Student: The target is the bacterial UPF0102 protein SapgrDRAFT_0318: MAKHHKIGILGEKMALEYLLKQGYQLKAKNWRYGRAEIDLVVFKENILVFVEVKTRKNAAFGPPELAVTQKKQQLLFEAAAAYMHAENYEEEIRFDVIAIQLSAHEAIKHFEDAFFPIWDGNTN

The starting antibody Fv is: VH: EVHLVESGGGLVQPGRSLRLSCAASGFTFSDYLMHWVRQAPGKGLEWVSDIKRKGSSTGYADSVKGRFTVSRDNAKNSLYLQMNSLRGEDTAIYYCAKSLLGIGGSDTRIMDVWGQGTTVTVSS VL: DIQMTQSPILLSASVGDRVTITCRASQSVRIRLNWYQQRTNGSPRLLIYAANILQSGVPSRFSGSGSGTDFTLTINSLQPDDEADYYCQQSGLNTPLTFGAGTRLEIK

Backbone model:
Amino acid sequence: MAKHHKIGILGEKMALEYLLKQGYQLKAKNWRYGRAEIDLVVFKENILVFVEVKTRKNAAFGPPELAVTQKKQQLLFEAAAAYMHAENYEEEIRFDVIAIQLSAHEAIKHFEDAFFPIWDGNTN
Amino acid sequence: EVHLVESGGGLVQPGRSLRLSCAASGFTFSDYLMHWVRQAPGKGLEWVSDIKRKGSSTGYADSVKGRFTVSRDNAKNSLYLQMNSLRGEDTAIYYCAKSLLGIGGSDTRIMDVWGQGTTVTVSS
Amino acid sequence: DIQMTQSPILLSASVGDRVTITCRASQSVRIRLNWYQQRTNGSPRLLIYAANILQSGVPSRFSGSGSGTDFTLTINSLQPDDEADYYCQQSGLNTPLTFGAGTRLEIK
Repeated sequence: MAKHHKIGILGEKMALEYLLKQGYQLKAKNWRYGRAEIDLVVFKENILVFVEVKTRKNAAFGPPELAVTQKKQQLLFEAAAAYMHAENYEEEIRFDVIAIQLSAHEAIKHFEDAFFPIWDGNTN
Repeated sequence: EVHLVESGGGLVQPGRSLRLSCAASGFTFSDYLMHWVRQAPGKGLEWVSDIKRKGSSTGYADSVKGRFTVSRDNAKNSLYLQMNSLRGEDTAIYYCAKSLLGIGGSDTRIMDVWGQGTTVTVSS
Repeated sequence: DIQMTQSPILLSASVGDRVTITCRASQSVRIRLNWYQQRTNGSPRLLIYAANILQSGVPSRFSGSGSGTDFTLTINSLQPDDEADYYCQQSGLNTPLTFGAGTRLEIK
């Protein structure tokens, strides 16, 4: 079993526990659509939030490591759209990043509204 | 290729009603949130209303709430604005506009394509 | 509702100039701020969305910056057909859309 899978599972558990304490309601975990996967889907105050969880064991996150690539953003956008269709949801949405550093005294950082899907000019 | 064409404007007396239409072409109309925006003579832009892609959720500016009703007919690629109890301050050019992003992005309410507008004049 | 305050109301500049237009929101809209251009007798045209993303087909002399409550539209190397009215518009979560009152850009 790869060490990254165990760290990732722990990080997602920590992110979920954090979000529940902040008053979010869990809607889905590891939502898959095609090649895309959304780590957590949560809801609070009429906003559906799609969460990307990033986990490191020992090293601090730098700004490039917190970024979600444009390709990944497009995949998350497609998965979010599929979720909204499946659940017949048409209200507000948001994309967040939760960064977890397992060895840090301040282990969890929550970046609300962290990114916005970008049109590449060829998408309908 | 994306086109929006408003119609139904005209001269009306205060207290009367008008129904505006917006004909859409060149895109999958049912995938996009739609907007009405108006502009009084010599004034700036004022958002009036929006409607989600299935028509189940609508938004209104306070200035028109209770008097205006937005609707859509996805089979006819058409957006409507029913304007009741018209007042002098409703005099404006009325634009329809399409959201930039389709499914999964309709909540962004970024208006990328606008019609040419239709003029409503409310005068006694 | 979130009030949008644009300044200046009127801006006069020459071809080749660099101009800035500011927009302030009464509360944070994070990155959910868009800019539109409207030439005389024309319909609005999207320039910038999500604070700093250039719309396809808009010249690169246009740029946007800011987050939270304070936003700026910048036009580098002003051209004659940039003479227009400019509007910011917020689309913050759980709030009706609102526009700034507009900035008229005149070319000397």

Where do they meet?

Tutor: The site combines hydrophobic F77, I93 and F116 with acidic E90, E91, E92, E112 and D113. Binder residues carry VH or VL, numbered sequentially along each chain; unprefixed residues are the target's. Every structure and outcome here is a computed prediction, with nothing measured.

Student: Do VH K52G, VH R109N and VL Y49N push affinity up or down?

Tutor: Far down, by prediction. VH R109 gives up its salt bridge to E92, framework residue VL Y49 loses the ring lying against F116, and VH K52 loses a charge near E90 and E91. No reliable pose emerges, so the causes remain inferences.

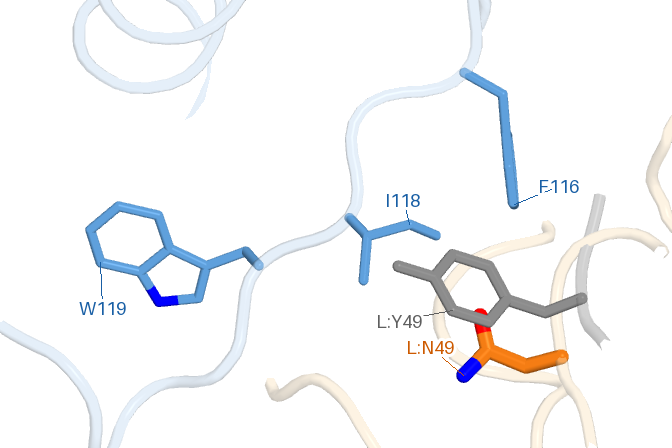
VL Y49N near F116, I118 and W119, with the old side chain gray, the new orange and target residues blue. These views use one predicted model apiece and draw its polar contacts as dashes; the discussion ignores those that don't recur across predictions.

Student: Would a variant with VH D107H and VL R32E lose grip?

Tutor: Yes, its predicted grip loosens, with no dependable pose. VH D107 sits near the like-charged E92 and hydrogen-bonds to the I93 backbone. VL R32 binds that backbone too and pairs with D113, which glutamate would plausibly repel.

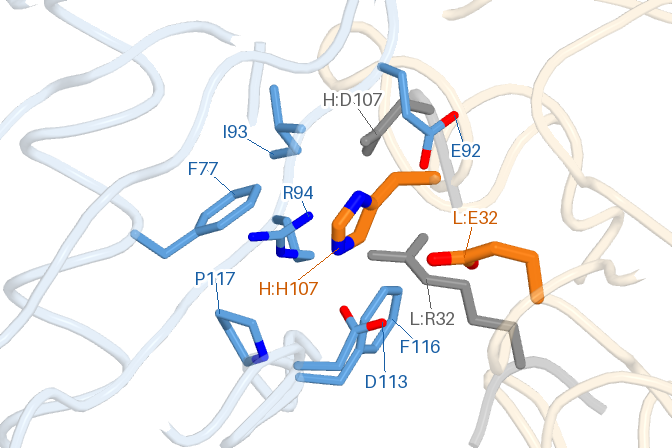
VH D107H and VL R32E near E92, I93 and D113.

Student: What is expected of VH L101F, VH I110P and VL A50S, relative to the running best?

Tutor: Binding is likely impaired. All three original residues touch F116, and VH L101 also meets F77 and W119. Added bulk, backbone rigidity or polarity could disturb this hydrophobic packing, but the pose is too uncertain to tell.

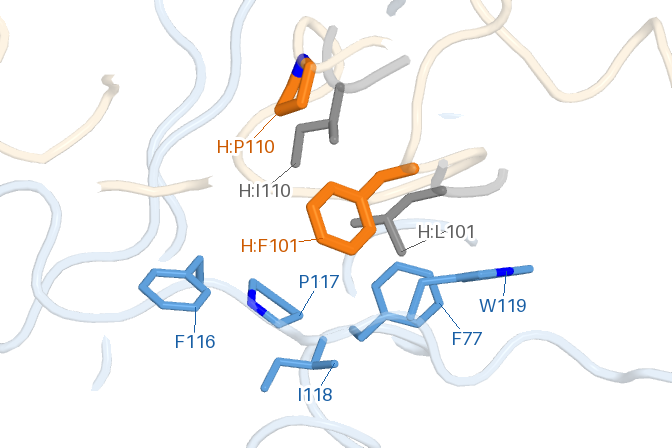
VH L101F and VH I110P near F77, F116 and W119.

Student: How do VH S56F, VH S57R and VL L93P change affinity?

Tutor: They probably lower it sharply. The CDR-H2 serines only graze E90 and E91, while VL L93 rests against I47, E92 and R94. Larger side chains might crowd the interface, though no trustworthy pose shows this.

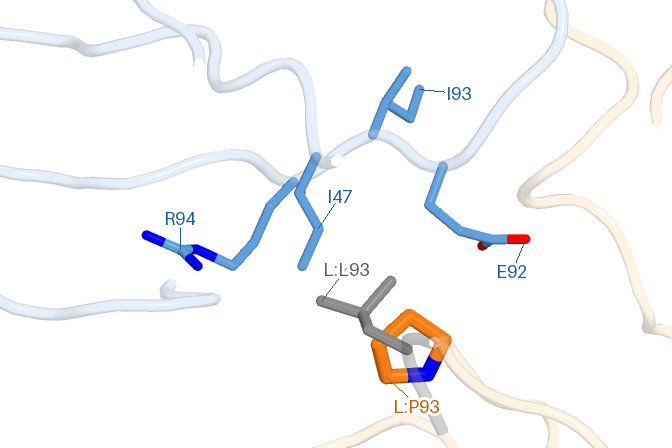
VL L93P near I47, E92 and R94.

Student: Do VH L100V, VH G104S and VL A50Y move affinity up or down?

Tutor: Neither direction, the prediction suggests. VH V100 loses W119, VH S104 settles against M84, and VL Y50 keeps F116. The pose shifts, adding salt bridges from VH K52 to E91 and VH R53 to E90 but dropping VH K54's hydrogen bond to N88. Gains and losses may cancel, and the start remains the running best.

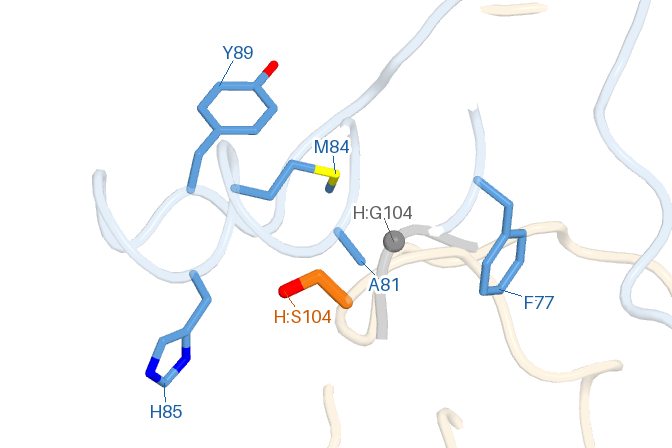
VH G104S near F77, A81 and M84.

Student: With VH I103Y, VH G105F and VL N94A, would the binder lose grip?

Tutor: Yes, the modelled grip weakens and the pose is unresolved. VH I103 lies against A81 and H85, and VH G105 skims F77, so two rings may overfill that space. VL A94 also cannot keep asparagine's side-chain hydrogen bonding, and the original bond is to the E45 backbone.

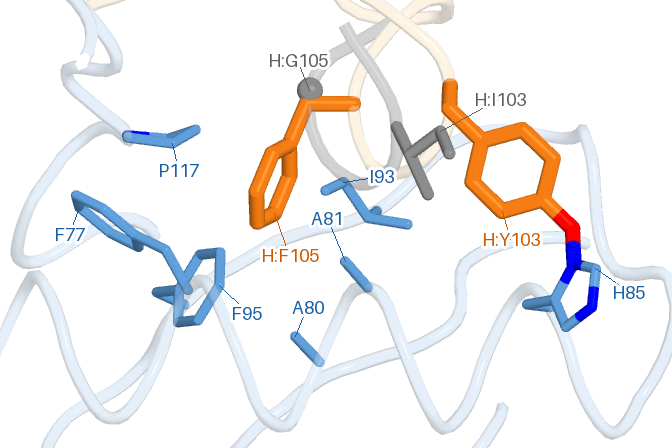
VH G105F and VH I103Y near F77, A81 and H85.

Student: Give the expected outcome of VH R109Y, VH I110M and VL N94M.

Tutor: Likely impaired against the running best, without a convincing pose. The edits remove the charge paired with E92, reshape a side chain on F116, and replace the amide near E45. Any could contribute.

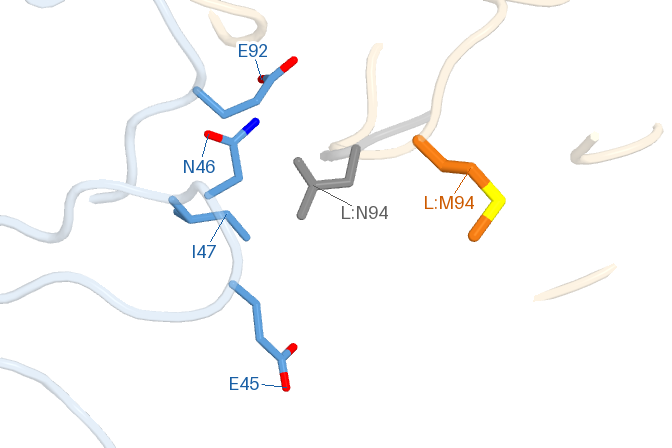
VL N94M near E45, N46 and I47, with the variant laid onto the earlier pose.

Student: How is affinity affected by VH K52H, VH G105A and VH D107E?

Tutor: It probably falls. VH E107 keeps a negative charge in the position beside E92, VH H52 has less positive charge to offer E90 and E91, and VH A105 restricts CDR-H3. The placement is too uncertain to separate these effects.

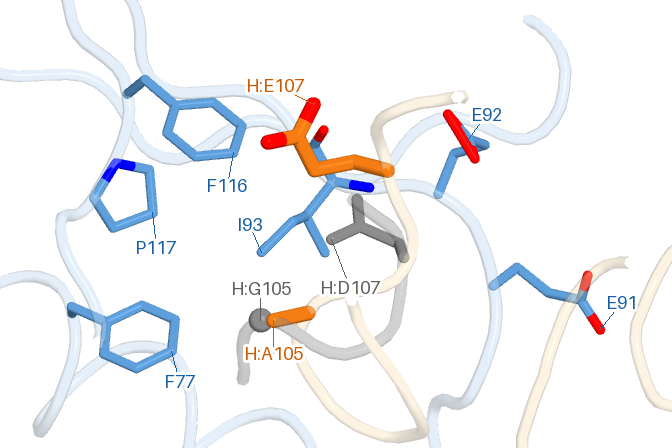
VH D107E and VH G105A near F77, E92 and I93.

Student: What is your view on VH T108S with VL R32K: affinity up or down?

Tutor: Down, as computed, and no firm pose results. VH T108 touches F116, and serine lacks its methyl. Lysine keeps VL R32's charge but may struggle to engage both D113 and the I93 backbone as arginine's broad tip can.

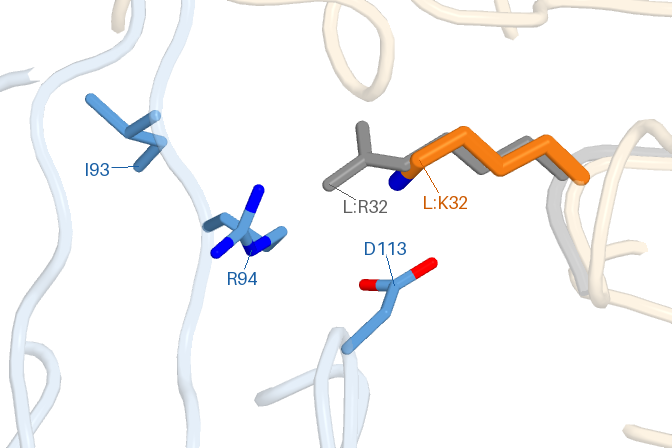
VL R32K near I93, R94 and D113.

Student: Would VH D107S, VL L93S and VL P96V loosen the grip?

Tutor: No, the predicted grip stays about the same. VH S107 sheds the charge near E92 but loses the I93 contacts and only brushes F116. VL S93 loses its packing, and VL position 96 has no lasting contact either way. VL R32 replaces VH R109 as E92's salt-bridge partner. Perhaps relieved repulsion offsets lost packing; the edits are not kept.

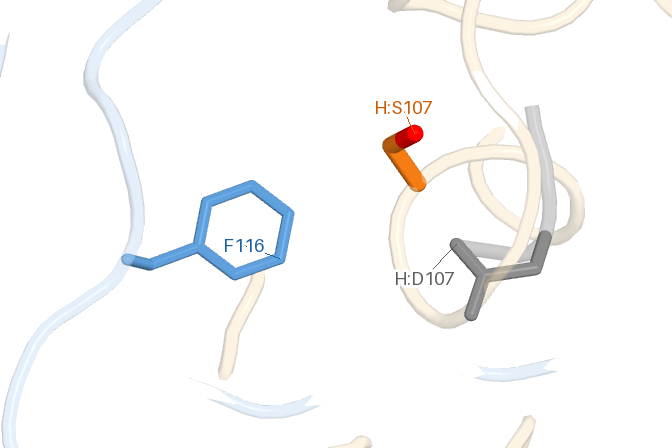
VH D107S near F116, with the old binder laid onto the new pose.

Student: Against the running best, what is expected of VH K52G with VL Y49K?

Tutor: Likely impaired binding, with no credible pose. VL Y49's ring on F116 and VH K52's charge near the glutamates both disappear again. Since these positions change together each time, neither can take the blame alone.

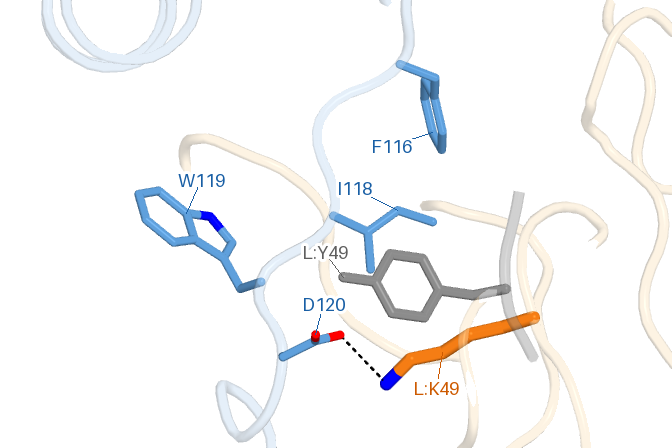
VL Y49K near F116, I118 and W119.

Student: How do VH Y32H and VH D107Y change affinity?

Tutor: They probably raise it greatly, and this becomes the running best. VH Y107 replaces the acid near E92 with a ring nestled among F77, I93 and F116, and hydrogen-bonds to the P117 backbone. The pose shifts, pairing VH K52 with E91 and VH R53 with E90. VH position 32 goes from grazing W119 and N124 to no lasting contact, so the new tyrosine is the likelier cause, though it is not isolated.

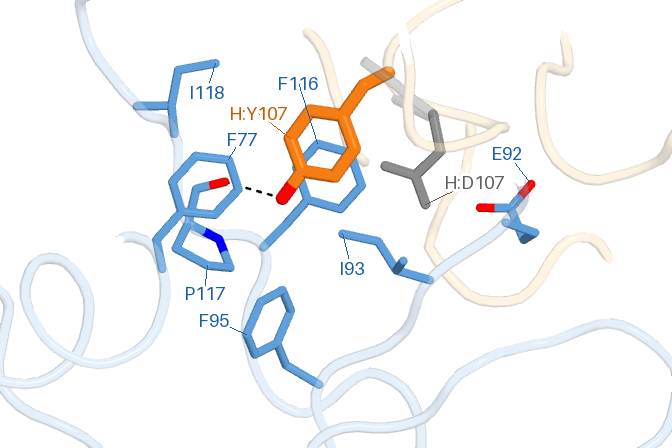
VH D107Y near F77, I93, F116 and P117.

Student: Do VH S56D, VL L93P and VL T95S push affinity up or down?

Tutor: Up, by prediction, and all three join the running best. VL L93 has no stable contact in the shifted pose, whereas proline rests on E92. The other two stay clear of the target, and VH R109's bridge to E92 disappears, so the contacts explain little. VL L93P also appears in the earlier, much weaker variant, so context seems to matter.

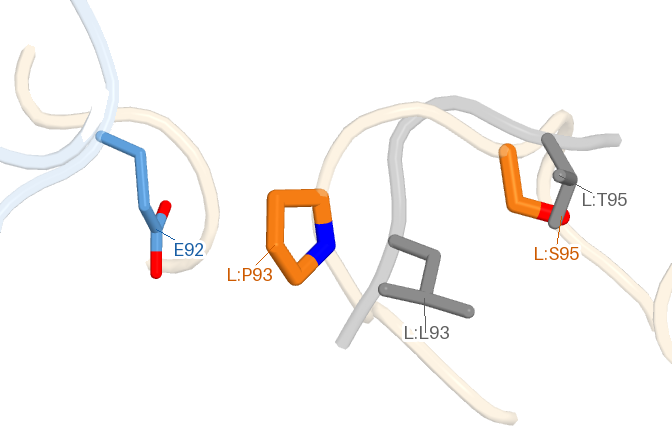
VL L93P and VL T95S, with E92 shown.

Student: If VH Y107M and VH I110V were made, would the binder lose grip?

Tutor: Yes, its predicted grip loosens greatly. VH M107 keeps only I93, losing F77, F116 and the bond to P117, while the shorter VH V110 no longer holds F116. The pose moves, breaking VH G104's backbone bond to E90. Both edits appear to strip packing from the hydrophobic patch.

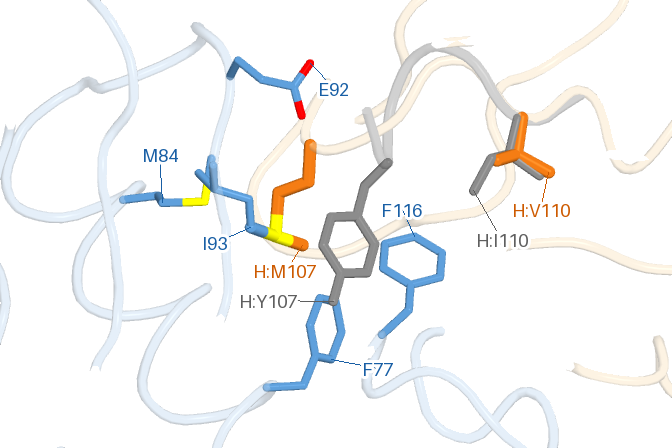
VH Y107M and VH I110V near F77, I93 and F116, with the old binder laid onto the new pose.

Student: Report the expected outcome of VH R53V, VH Y107S and VL R32P.

Tutor: Likely far below the running best, with no reliable pose. The arginines' salt bridges go, VH R53's to E90 and VL R32's to E92 and D113, along with the ring among F77, I93 and F116. Any of these losses could matter.

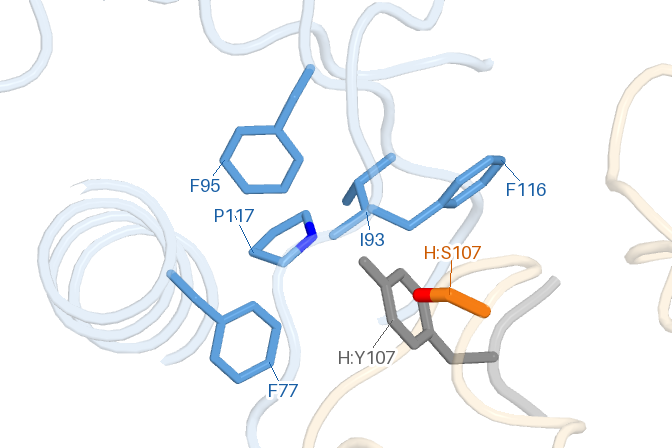
VH Y107S near F77, I93 and F116.

Student: What do VH G104H, VH G105L and VH Y107F do to affinity?

Tutor: They probably lower it. The glycines' backbone bonds to E90 and E91 give way to packing, VH H104 on M84 and H85, and VH L105 on I93 and W119. In the shifted pose, VH F107 leaves the hydrophobic patch for E91. Either the added bulk or the missing hydroxyl might displace the loop.

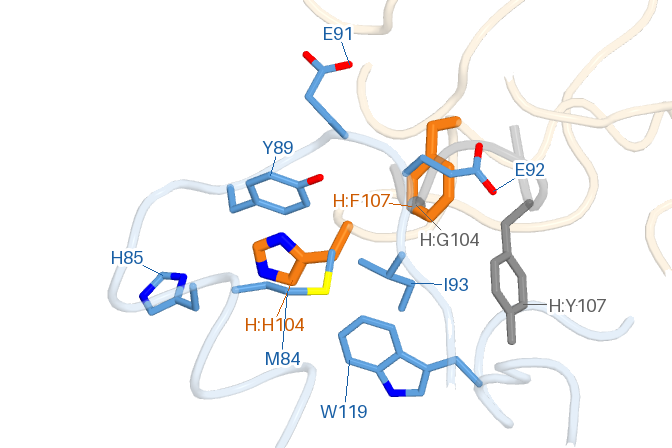
VH Y107F and VH G104H near M84, H85 and E91, with the old binder laid onto the new pose.

Student: Do VH Y107D and VL P93L send affinity up or down?

Tutor: Far down, in the prediction. VH D107 keeps only F116, and the shifted loop loses its hydrogen bonds from VH G104 to E90 and VH S106 to E92. VL L93 regains I47 and R94, and VH R109 its bridge to E92, apparently without compensating. VH H32 is still present, which supports the tyrosine as the more important of that earlier pair.

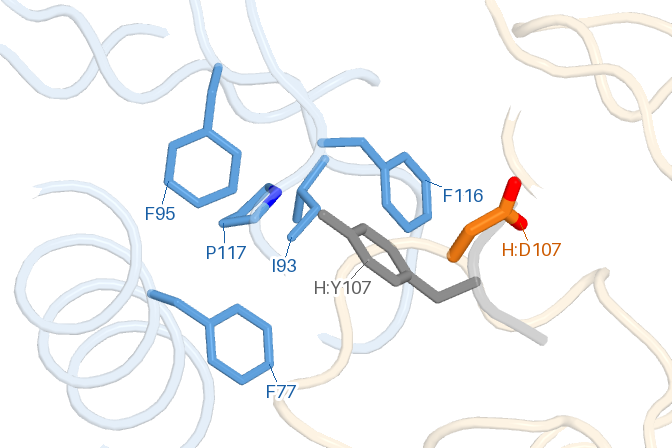
VH Y107D near F77, I93 and F116.

Student: Which design is best overall?

Tutor: The one carrying VH Y32H, VH S56D, VH D107Y, VL L93P and VL T95S. It is predicted to bind far better than the start, with a confidently modelled interface.

Its sequence is: VH: EVHLVESGGGLVQPGRSLRLSCAASGFTFSDHLMHWVRQAPGKGLEWVSDIKRKGDSTGYADSVKGRFTVSRDNAKNSLYLQMNSLRGEDTAIYYCAKSLLGIGGSYTRIMDVWGQGTTVTVSS VL: DIQMTQSPILLSASVGDRVTITCRASQSVRIRLNWYQQRTNGSPRLLIYAANILQSGVPSRFSGSGSGTDFTLTINSLQPDDEADYYCQQSGPNSPLTFGAGTRLEIK

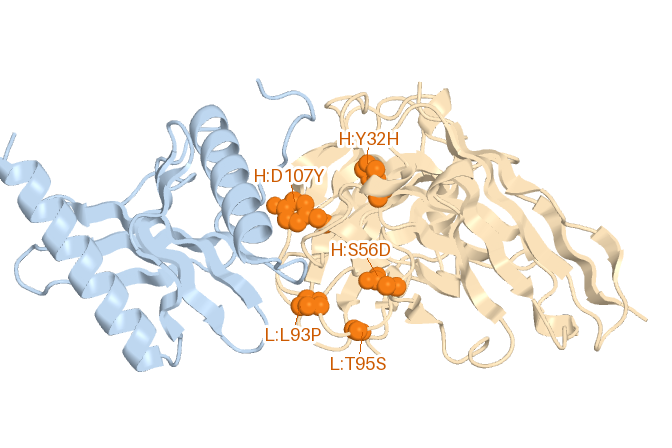
The whole final complex, with the target pale blue, the binder pale orange and side chains differing from the start as orange spheres.

Student: What does this target want from a binder?

Tutor: The predictions favor tyrosine at VH 107, covering F77, I93 and F116 while bonding to the P117 backbone. Hydrophobic side chains surround it: VH L101 on F77, VH I103 on M84, and VH I110, VL I31, VL Y49, VL A50 and VL I53 on F116. The acidic residues suit positive partners: VH K52 for E91, VH R53 for E90, VL R30 for E112, and VL R32 for E92 and D113. VH G104, VH G105 and VH S106 hydrogen-bond along E90 to E92, which seems to call for small residues.

The predictions argue against an acid at VH 107, bulk at the two glycines, losing the positive partners, and thinning the packing on F116. These preferences are inferences, because every variant combines several edits.